The target, an ACT domain-containing protein from Anaerosphaera: MVKQLTVFIENKPGSLHKVTEILGKNNINTVTFSLADTTDFGLLRMIVSDPERARECLKGELISTHLNDVIVVQTDRTSESMFKLVSACKDYNIQYMYVWSSRGEATGVVLKVTEGEEAEKLLKDLGFKVLNEKEAYLL

The starting minibinder, 77 residues long: GPNREPEELDEELLRILRYALRVLREDPTEEAFQDAKYEIVRFIDKYEDSFTPEQRKIVIALYKLLKKNLILVLESR

The predicted pose of the binder on its target:
Amino acid sequence: MVKQLTVFIENKPGSLHKVTEILGKNNINTVTFSLADTTDFGLLRMIVSDPERARECLKGELISTHLNDVIVVQTDRTSESMFKLVSACKDYNIQYMYVWSSRGEATGVVLKVTEGEEAEKLLKDLGFKVLNEKEAYLL
Amino acid sequence: GPNREPEELDEELLRILRYALRVLREDPTEEAFQDAKYEIVRFIDKYEDSFTPEQRKIVIALYKLLKKNLILVLESR
């Protein structure tokens, strides 16, 4: 599985900009992200080049984070491929999912699943292209 | 939809509240406040789509309280 960085975003002007500034100054690249926005706070969920160092840099600036294990699948952009992926996970609880388009032909899909190790093994056994951290970063 | 999560969520919220209160009373150090804030973000990340509005306000208030006390400790050094 791949380490995802979750960043707690306070509902104040400039909170998101500060996170991006800190990561940029520390040469931490963002592959993709998703913002789960509420009226009271935001959760910025990210795939970054160095999640452990990103956490330490943000902690030093009093920005709280959490590291999660997520599944990353490479697929094409078709509705059929998305349906197959979701159907393969039908017996698991998908907490959330987000996607990005890489250069070229591929789409990356990030999945947070409660029983992540079992779900990852199932997806591999079914022939899905499940990525490791290096592959997800280079997609 | 949600499963049987209301009871589990309430139990975890109580655990997080007791943990934060223990840090405030017994271990008010920079490291302990940072660890408690990390645990709150883990809890939020796990349950954010399941909070009631009241639970969400409690969790945010707890986070802000720990952050305020962390700042006070850092300023006293």

The site lies largely on the target's strands and loops. Target F8, F41 and L43 offer hydrophobic surface, with polar T6, S64, T65 and H66 and charged E10, D40 and R45 around them. The binder meets this face with its second and third helices.

Every structure and outcome here comes from computation, so treat each effect on binding as an informed guess that no experiment has checked. Each mutant is built on and compared with the reference, meaning the best design so far.

## Y63W

Does predicted binding rise after Y63W? No, it stays about flat. On the binder's third helix, Y63 lies against target F8 and S64 and hydrogen-bonds to the serine. Tryptophan does the same and also reaches target E10, while binder Y38 picks up target R55. The larger ring fits, but the added contact brings no clear benefit, so the reference keeps tyrosine.

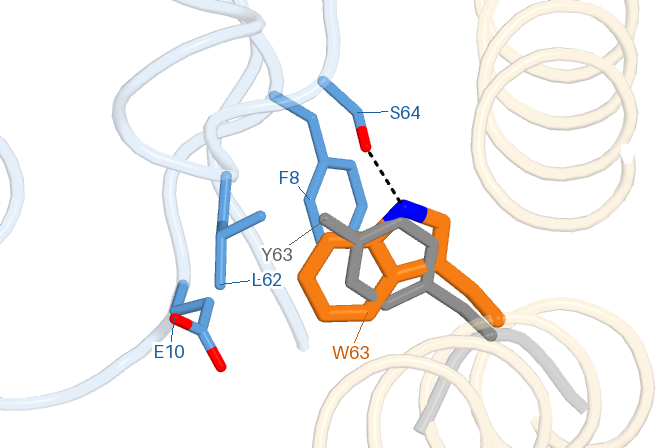
Y63W near target F8, E10 and S64, with the old side chain in gray, the new one in orange and target residues in blue. Dashes in these pictures mark polar contacts in a single prediction; the discussion ignores those that don't recur across predictions.

## K46R

Does K46R compromise recognition of the target? No, predicted recognition is essentially unaffected. Binder K46, on the second helix, has a backbone hydrogen bond with target Q95, and arginine preserves both that bond and the positive charge. With so little changed, a tie is unsurprising, and lysine stays.

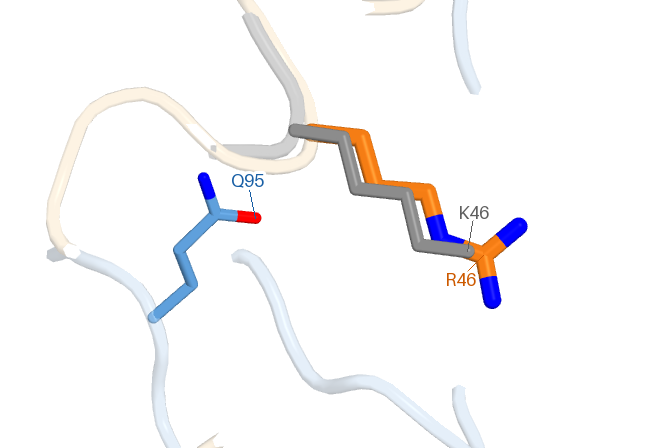
K46R beside target Q95.

## D45F

Does D45F favour or disfavour binding? It is predicted to disfavour it strongly. Binder D45, on the second helix, hydrogen-bonds to target T6 and N68, forms a salt bridge with target R45, and has backbone hydrogen bonds with that arginine and target Q95. With phenylalanine, the model cannot place the binder reliably. A bulky ring with no charge or polar atoms probably suits this polar spot poorly, and the mutation is dropped.

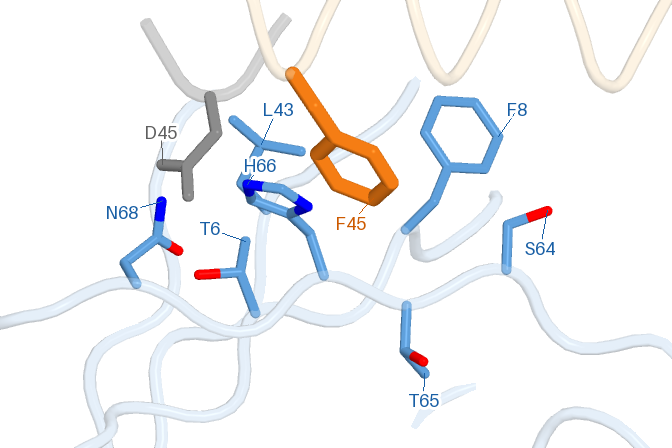
D45F with target T6, F8, L43, H66 and N68.

## I60E

Will binding rise after I60E? No, it is predicted to fall. Binder I60, on the third helix, rests against target D40 and F41. Glutamate still touches F41 and hydrogen-bonds to target T38, T39 and the backbone of D40, but it brings a negative charge close to that aspartate.

The neighbours shift too. Binder R56 loses its salt bridge to target D40, and both it and binder I44 leave target F41. Binder K64 takes over the salt bridge and joins binder Y63 against the ring. Repulsion and rearrangement may outweigh the new hydrogen bonds. The reference is unchanged.

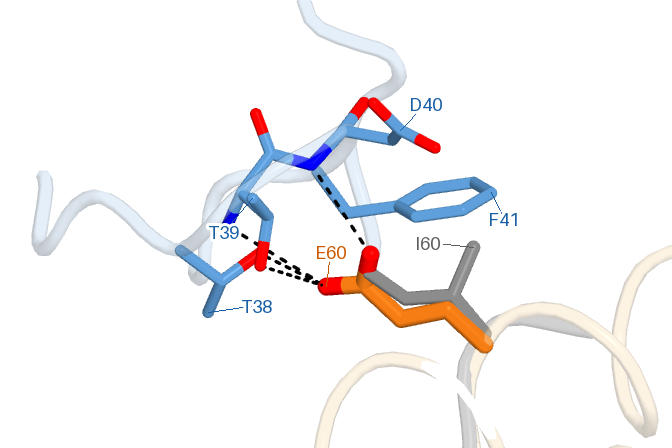
I60E beside the target loop of T38, T39, D40 and F41.

## D45N

Is recognition compromised by D45N? Yes, the model expects it to suffer. Asparagine is close to aspartate in shape and can still hydrogen-bond, but it cannot form the salt bridge to target R45. The mutant's position on the target becomes uncertain, so no new contacts can be trusted. Taken with D45F, this suggests that the charge itself matters, and aspartate stays.

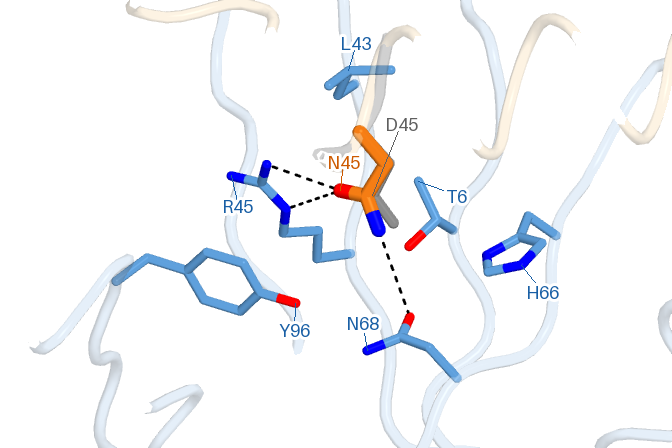
D45N with target T6, R45, H66 and N68.

## Q34L and E48D

Do Q34L and E48D together favour binding or disfavour it? They disfavour it, by prediction. Both sit on the binder's second helix. Glutamine 34 lies against target K59, which leucine only grazes. At binder position 48, the shorter aspartate keeps glutamate's contact with target L43 and its salt bridge to target R45.

Elsewhere, binder K37 loses its hydrogen bond to target S64, while binder K67 settles against target E10. The lost contacts cluster near position 34, but neither mutation is tested alone, so the blame cannot be assigned. Neither is kept.

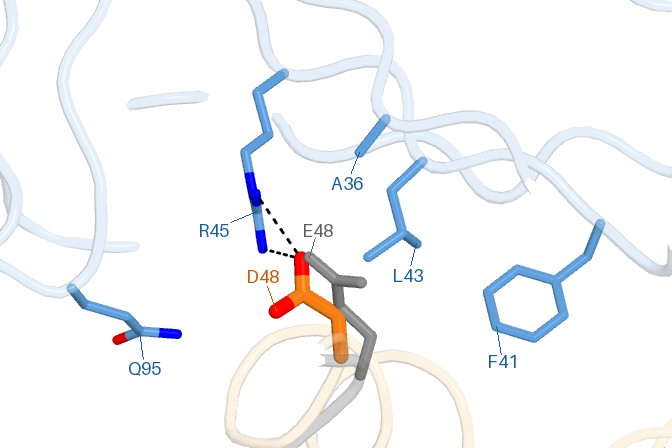
E48D with target F41, L43, R45 and Q95.

## R56V and Y63I

Does binding rise after R56V and Y63I? No, predicted binding falls sharply. On the binder's third helix, R56 pairs with target D40 and leans on target F41, while Y63 covers target F8 and hydrogen-bonds to target S64. Valine and isoleucine can supply neither the salt bridge nor the hydrogen bond, and no dependable arrangement of the complex emerges. Either loss, or both, could be responsible. The pair is discarded.

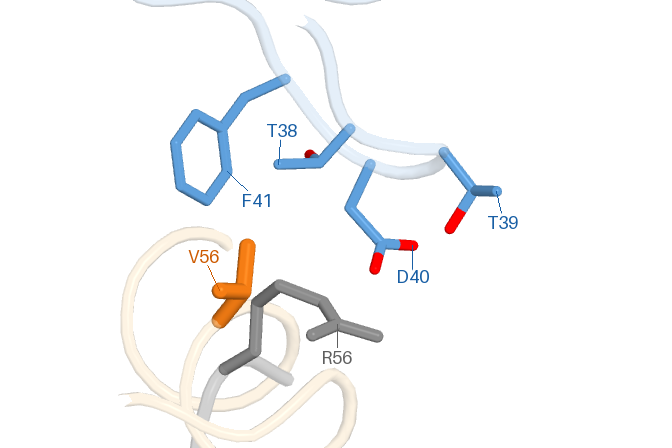
R56V, laid onto the earlier design's pose, near target T38, T39, D40 and F41.

## I44M and R56L

Do I44M and R56L compromise recognition? Yes, computed recognition weakens. Binder I44, on the second helix, touches the hydrophobic patch of target F8, F41 and L43. Methionine is also hydrophobic, but longer and more flexible, while leucine at binder position 56 gives up the charge that pairs with target D40. The docking is too uncertain to show new contacts or separate the two effects, and both original residues remain.

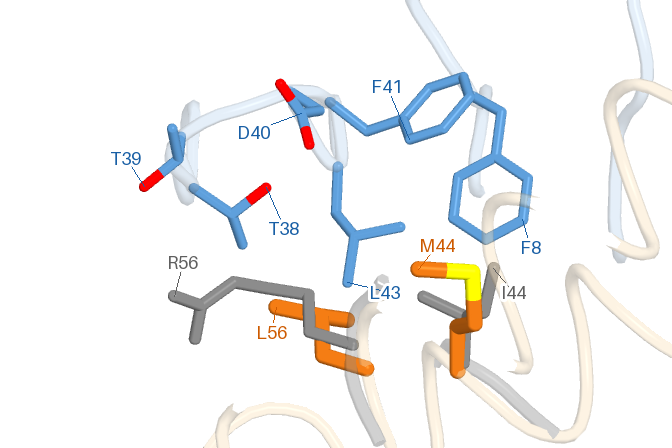
I44M and R56L with target F8, D40, F41 and L43.

## V41Y and I60F

Would V41Y with I60F favour or disfavour binding? The prediction disfavours it heavily. Binder V41, on the second helix, nestles against target F8, S64 and T65, and binder I60 meets target D40 and F41. With aromatic rings at both positions, the model finds no convincing fit. Crowding is a plausible cause, though we cannot tell at which position. Neither mutation goes forward.

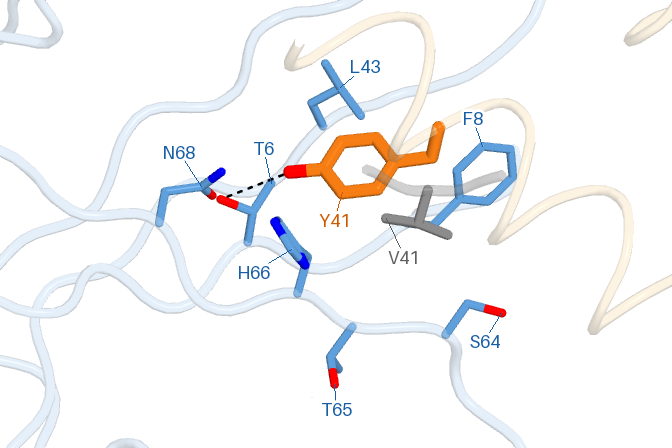
V41Y among target T6, F8, S64, T65 and H66.

## Y38D and Y63H

Does binding rise after Y38D and Y63H? Yes, it is predicted to rise. On the binder's second helix, Y38 lies against target T65 and H66. Aspartate gives up H66 but stays against T65 and hydrogen-bonds to its backbone, a job well suited to a short carboxylate side chain. Histidine at binder position 63 keeps tyrosine's contacts with target F8 and S64, including the hydrogen bond. Binder E48 slips off target L43.

The new backbone bond is a tempting explanation, but the mutations arrive together and neither can claim the gain. Both enter the new reference.

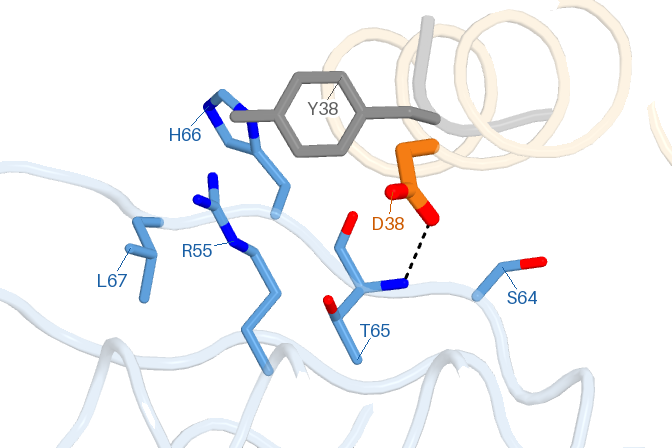
Y38D with target R55, S64, T65 and H66.

## I44A

Does I44A compromise recognition of the target? No, predicted recognition improves. Alanine loses isoleucine's contact with target F8 but still touches target F41 and L43. Binder F51, in a loop, now reaches target F41, and binder E48 returns to target L43, although it also comes near the like charge of target D37.

A smaller side chain may let its neighbours settle onto the hydrophobic patch, so trimming one residue can improve the overall fit. I44A joins the reference.

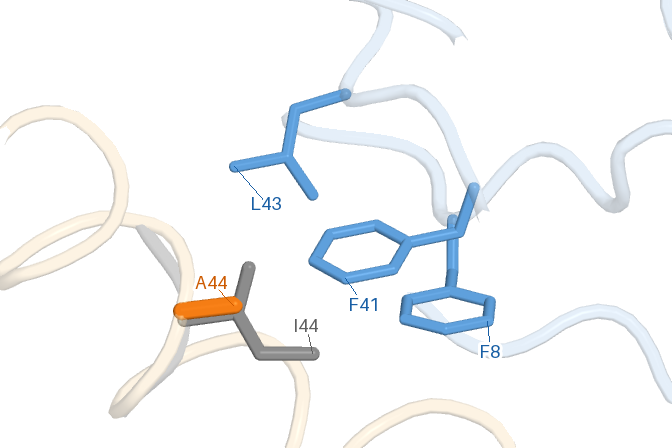
I44A facing target F8, F41 and L43.

## L70D

Does L70D favour binding or disfavour it? It is expected to disfavour it greatly. Binder L70, on the third helix, only brushes target L62, as does aspartate, so the direct contact does not explain the drop.

The visible losses are on the second helix: binder Q34 no longer hydrogen-bonds to the backbone of target K59, and binder K37 loses its bonds to target S64 and the backbone of L62. Perhaps leucine supports the binder's own helix packing, which a charge would disturb. Leucine stays.

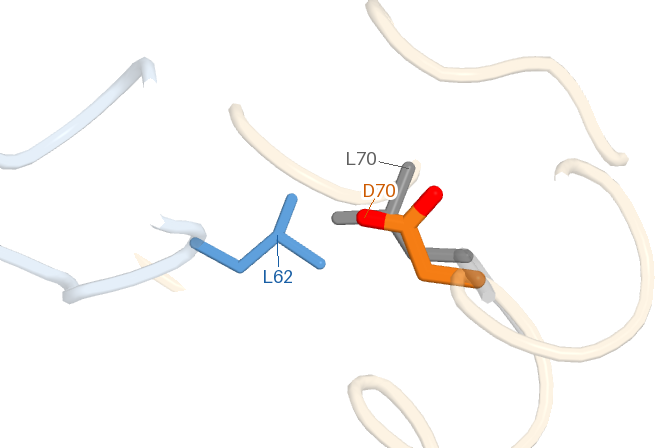
L70D near target L62.

## Q34D and R56V

Will binding rise after Q34D and R56V? No, the model has it falling. Aspartate at binder position 34 still touches target K59 but loses glutamine's hydrogen bond to its backbone. In the current reference, binder R56 forms a salt bridge with target D37 and hydrogen-bonds to the backbone of target D37 and F41. Valine merely rests against target T38, D40 and F41.

Binder K37 also loses its bond to the backbone of target L62, though binder E48 moves clear of target D37. The pair is set aside. Every mutant lacking R56 has fared worse, which hints at its value, but each carries a second mutation.

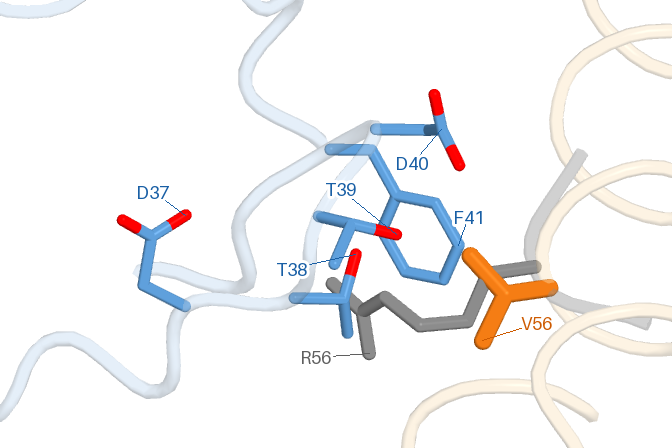
R56V beside target D37, T38, D40 and F41.

## D45V

Is recognition compromised by D45V? Yes, it is predicted to decline. Valine makes contact with target T6, L43 and H66, but forfeits the hydrogen bond to T6, the salt bridge to target R45 and the backbone bonds. Along the same helix, binder Q34 and D38 lose hydrogen bonds to the target backbone, and binder V41 leaves target T6.

Phenylalanine, asparagine and valine differ widely, yet all lack the negative charge, which is the simplest reading of their results. D45 is retained.

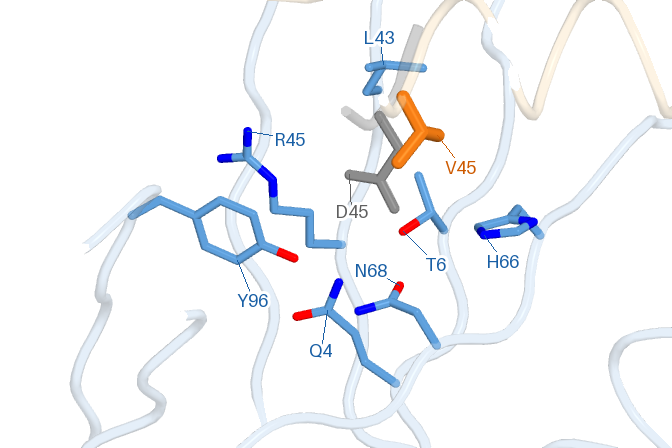
D45V with target T6, L43, R45 and H66.

## I60G

Does I60G favour or disfavour binding? It favours it, according to the model. In the reference, binder I60 touches target F8 and F41, whereas glycine hardly reaches either. In exchange, binder R56 lies against target D37 and T39, binder D38 gains a salt bridge with target R55, and binder E48 escapes the like charge of target D37.

Glycine usually destabilises a helix, but here removing the side chain may let the binder seat better, without the repulsion that glutamate introduces. I60G is carried forward.

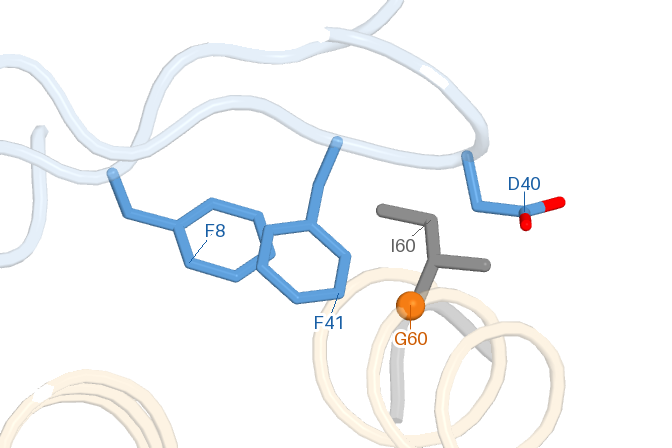
I60G opposite target F8, D40 and F41.

## V41L

Does binding rise after V41L? No, predicted binding falls. Binder V41 now touches target T6, F8, S64, T65 and H66, and leucine keeps all but T6. Binder D45 gains contact with target H66, and binder K57 with target D40, but binder Q34 leaves target K59 and binder D38 loses its salt bridge to target R55.

The longer side chain may lever this part of the helix away, in line with the poor result for the mutant containing V41Y. Valine stays.

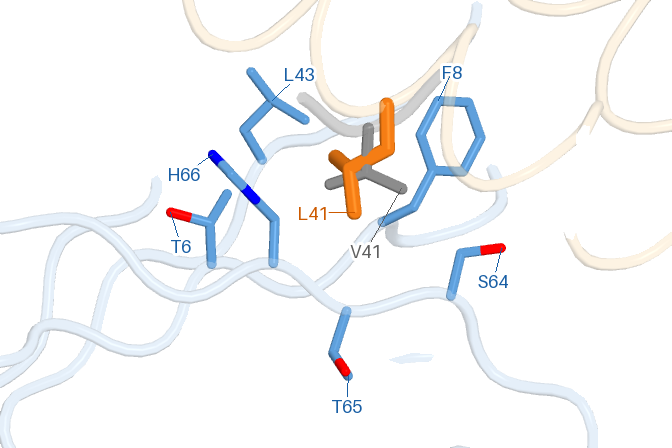
V41L among target T6, F8, S64, T65 and H66.

## What the target wants

The best design carries Y38D, I44A, I60G and Y63H. It is predicted to bind far better than the start, with a confidently modelled interface.

Its sequence: GPNREPEELDEELLRILRYALRVLREDPTEEAFQDAKDEIVRFADKYEDSFTPEQRKIVGALHKLLKKNLILVLESR

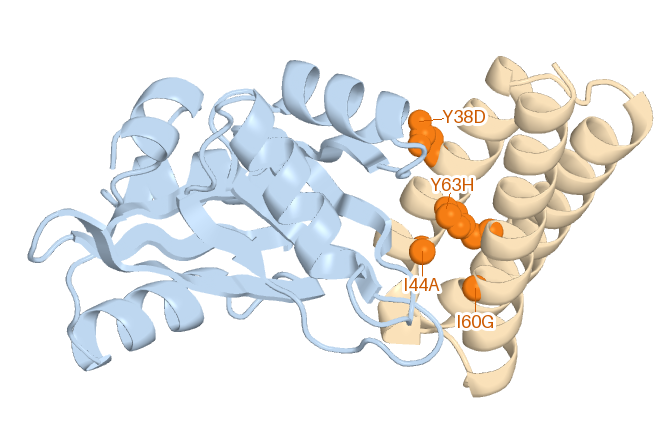
The final complex, with the target in pale blue, the binder in pale orange and the side chains that differ from the start as orange spheres.

The predictions favour a close fit over the target's hydrophobic patch. That means compact valine at binder position 41, alanine at 44 and glycine at 60, with binder F51 and V59 also meeting target F41. At binder position 63, they accept an aromatic ring that can lie on target F8 and hydrogen-bond to target S64.

Around that patch, they favour matched polar groups. The clearest case is binder D45, which pairs with target R45 and hydrogen-bonds to target T6. Binder R56, holding the target loop from D37 to F41, and binder D38, meeting target R55 and T65, also look useful, though neither is tested alone. Binder Q34 and K37 hydrogen-bond to the target around K59, L62 and S64, and these bonds often vanish in weaker mutants. Binder E48 and K67 add salt bridges to target R45 and E10, while binder position 46 takes lysine or arginine.

The predictions argue against removing the charge at binder position 45, enlarging position 41, placing an acid at position 60 beside target D40, or putting one in place of binder L70, however little that leucine touches the target.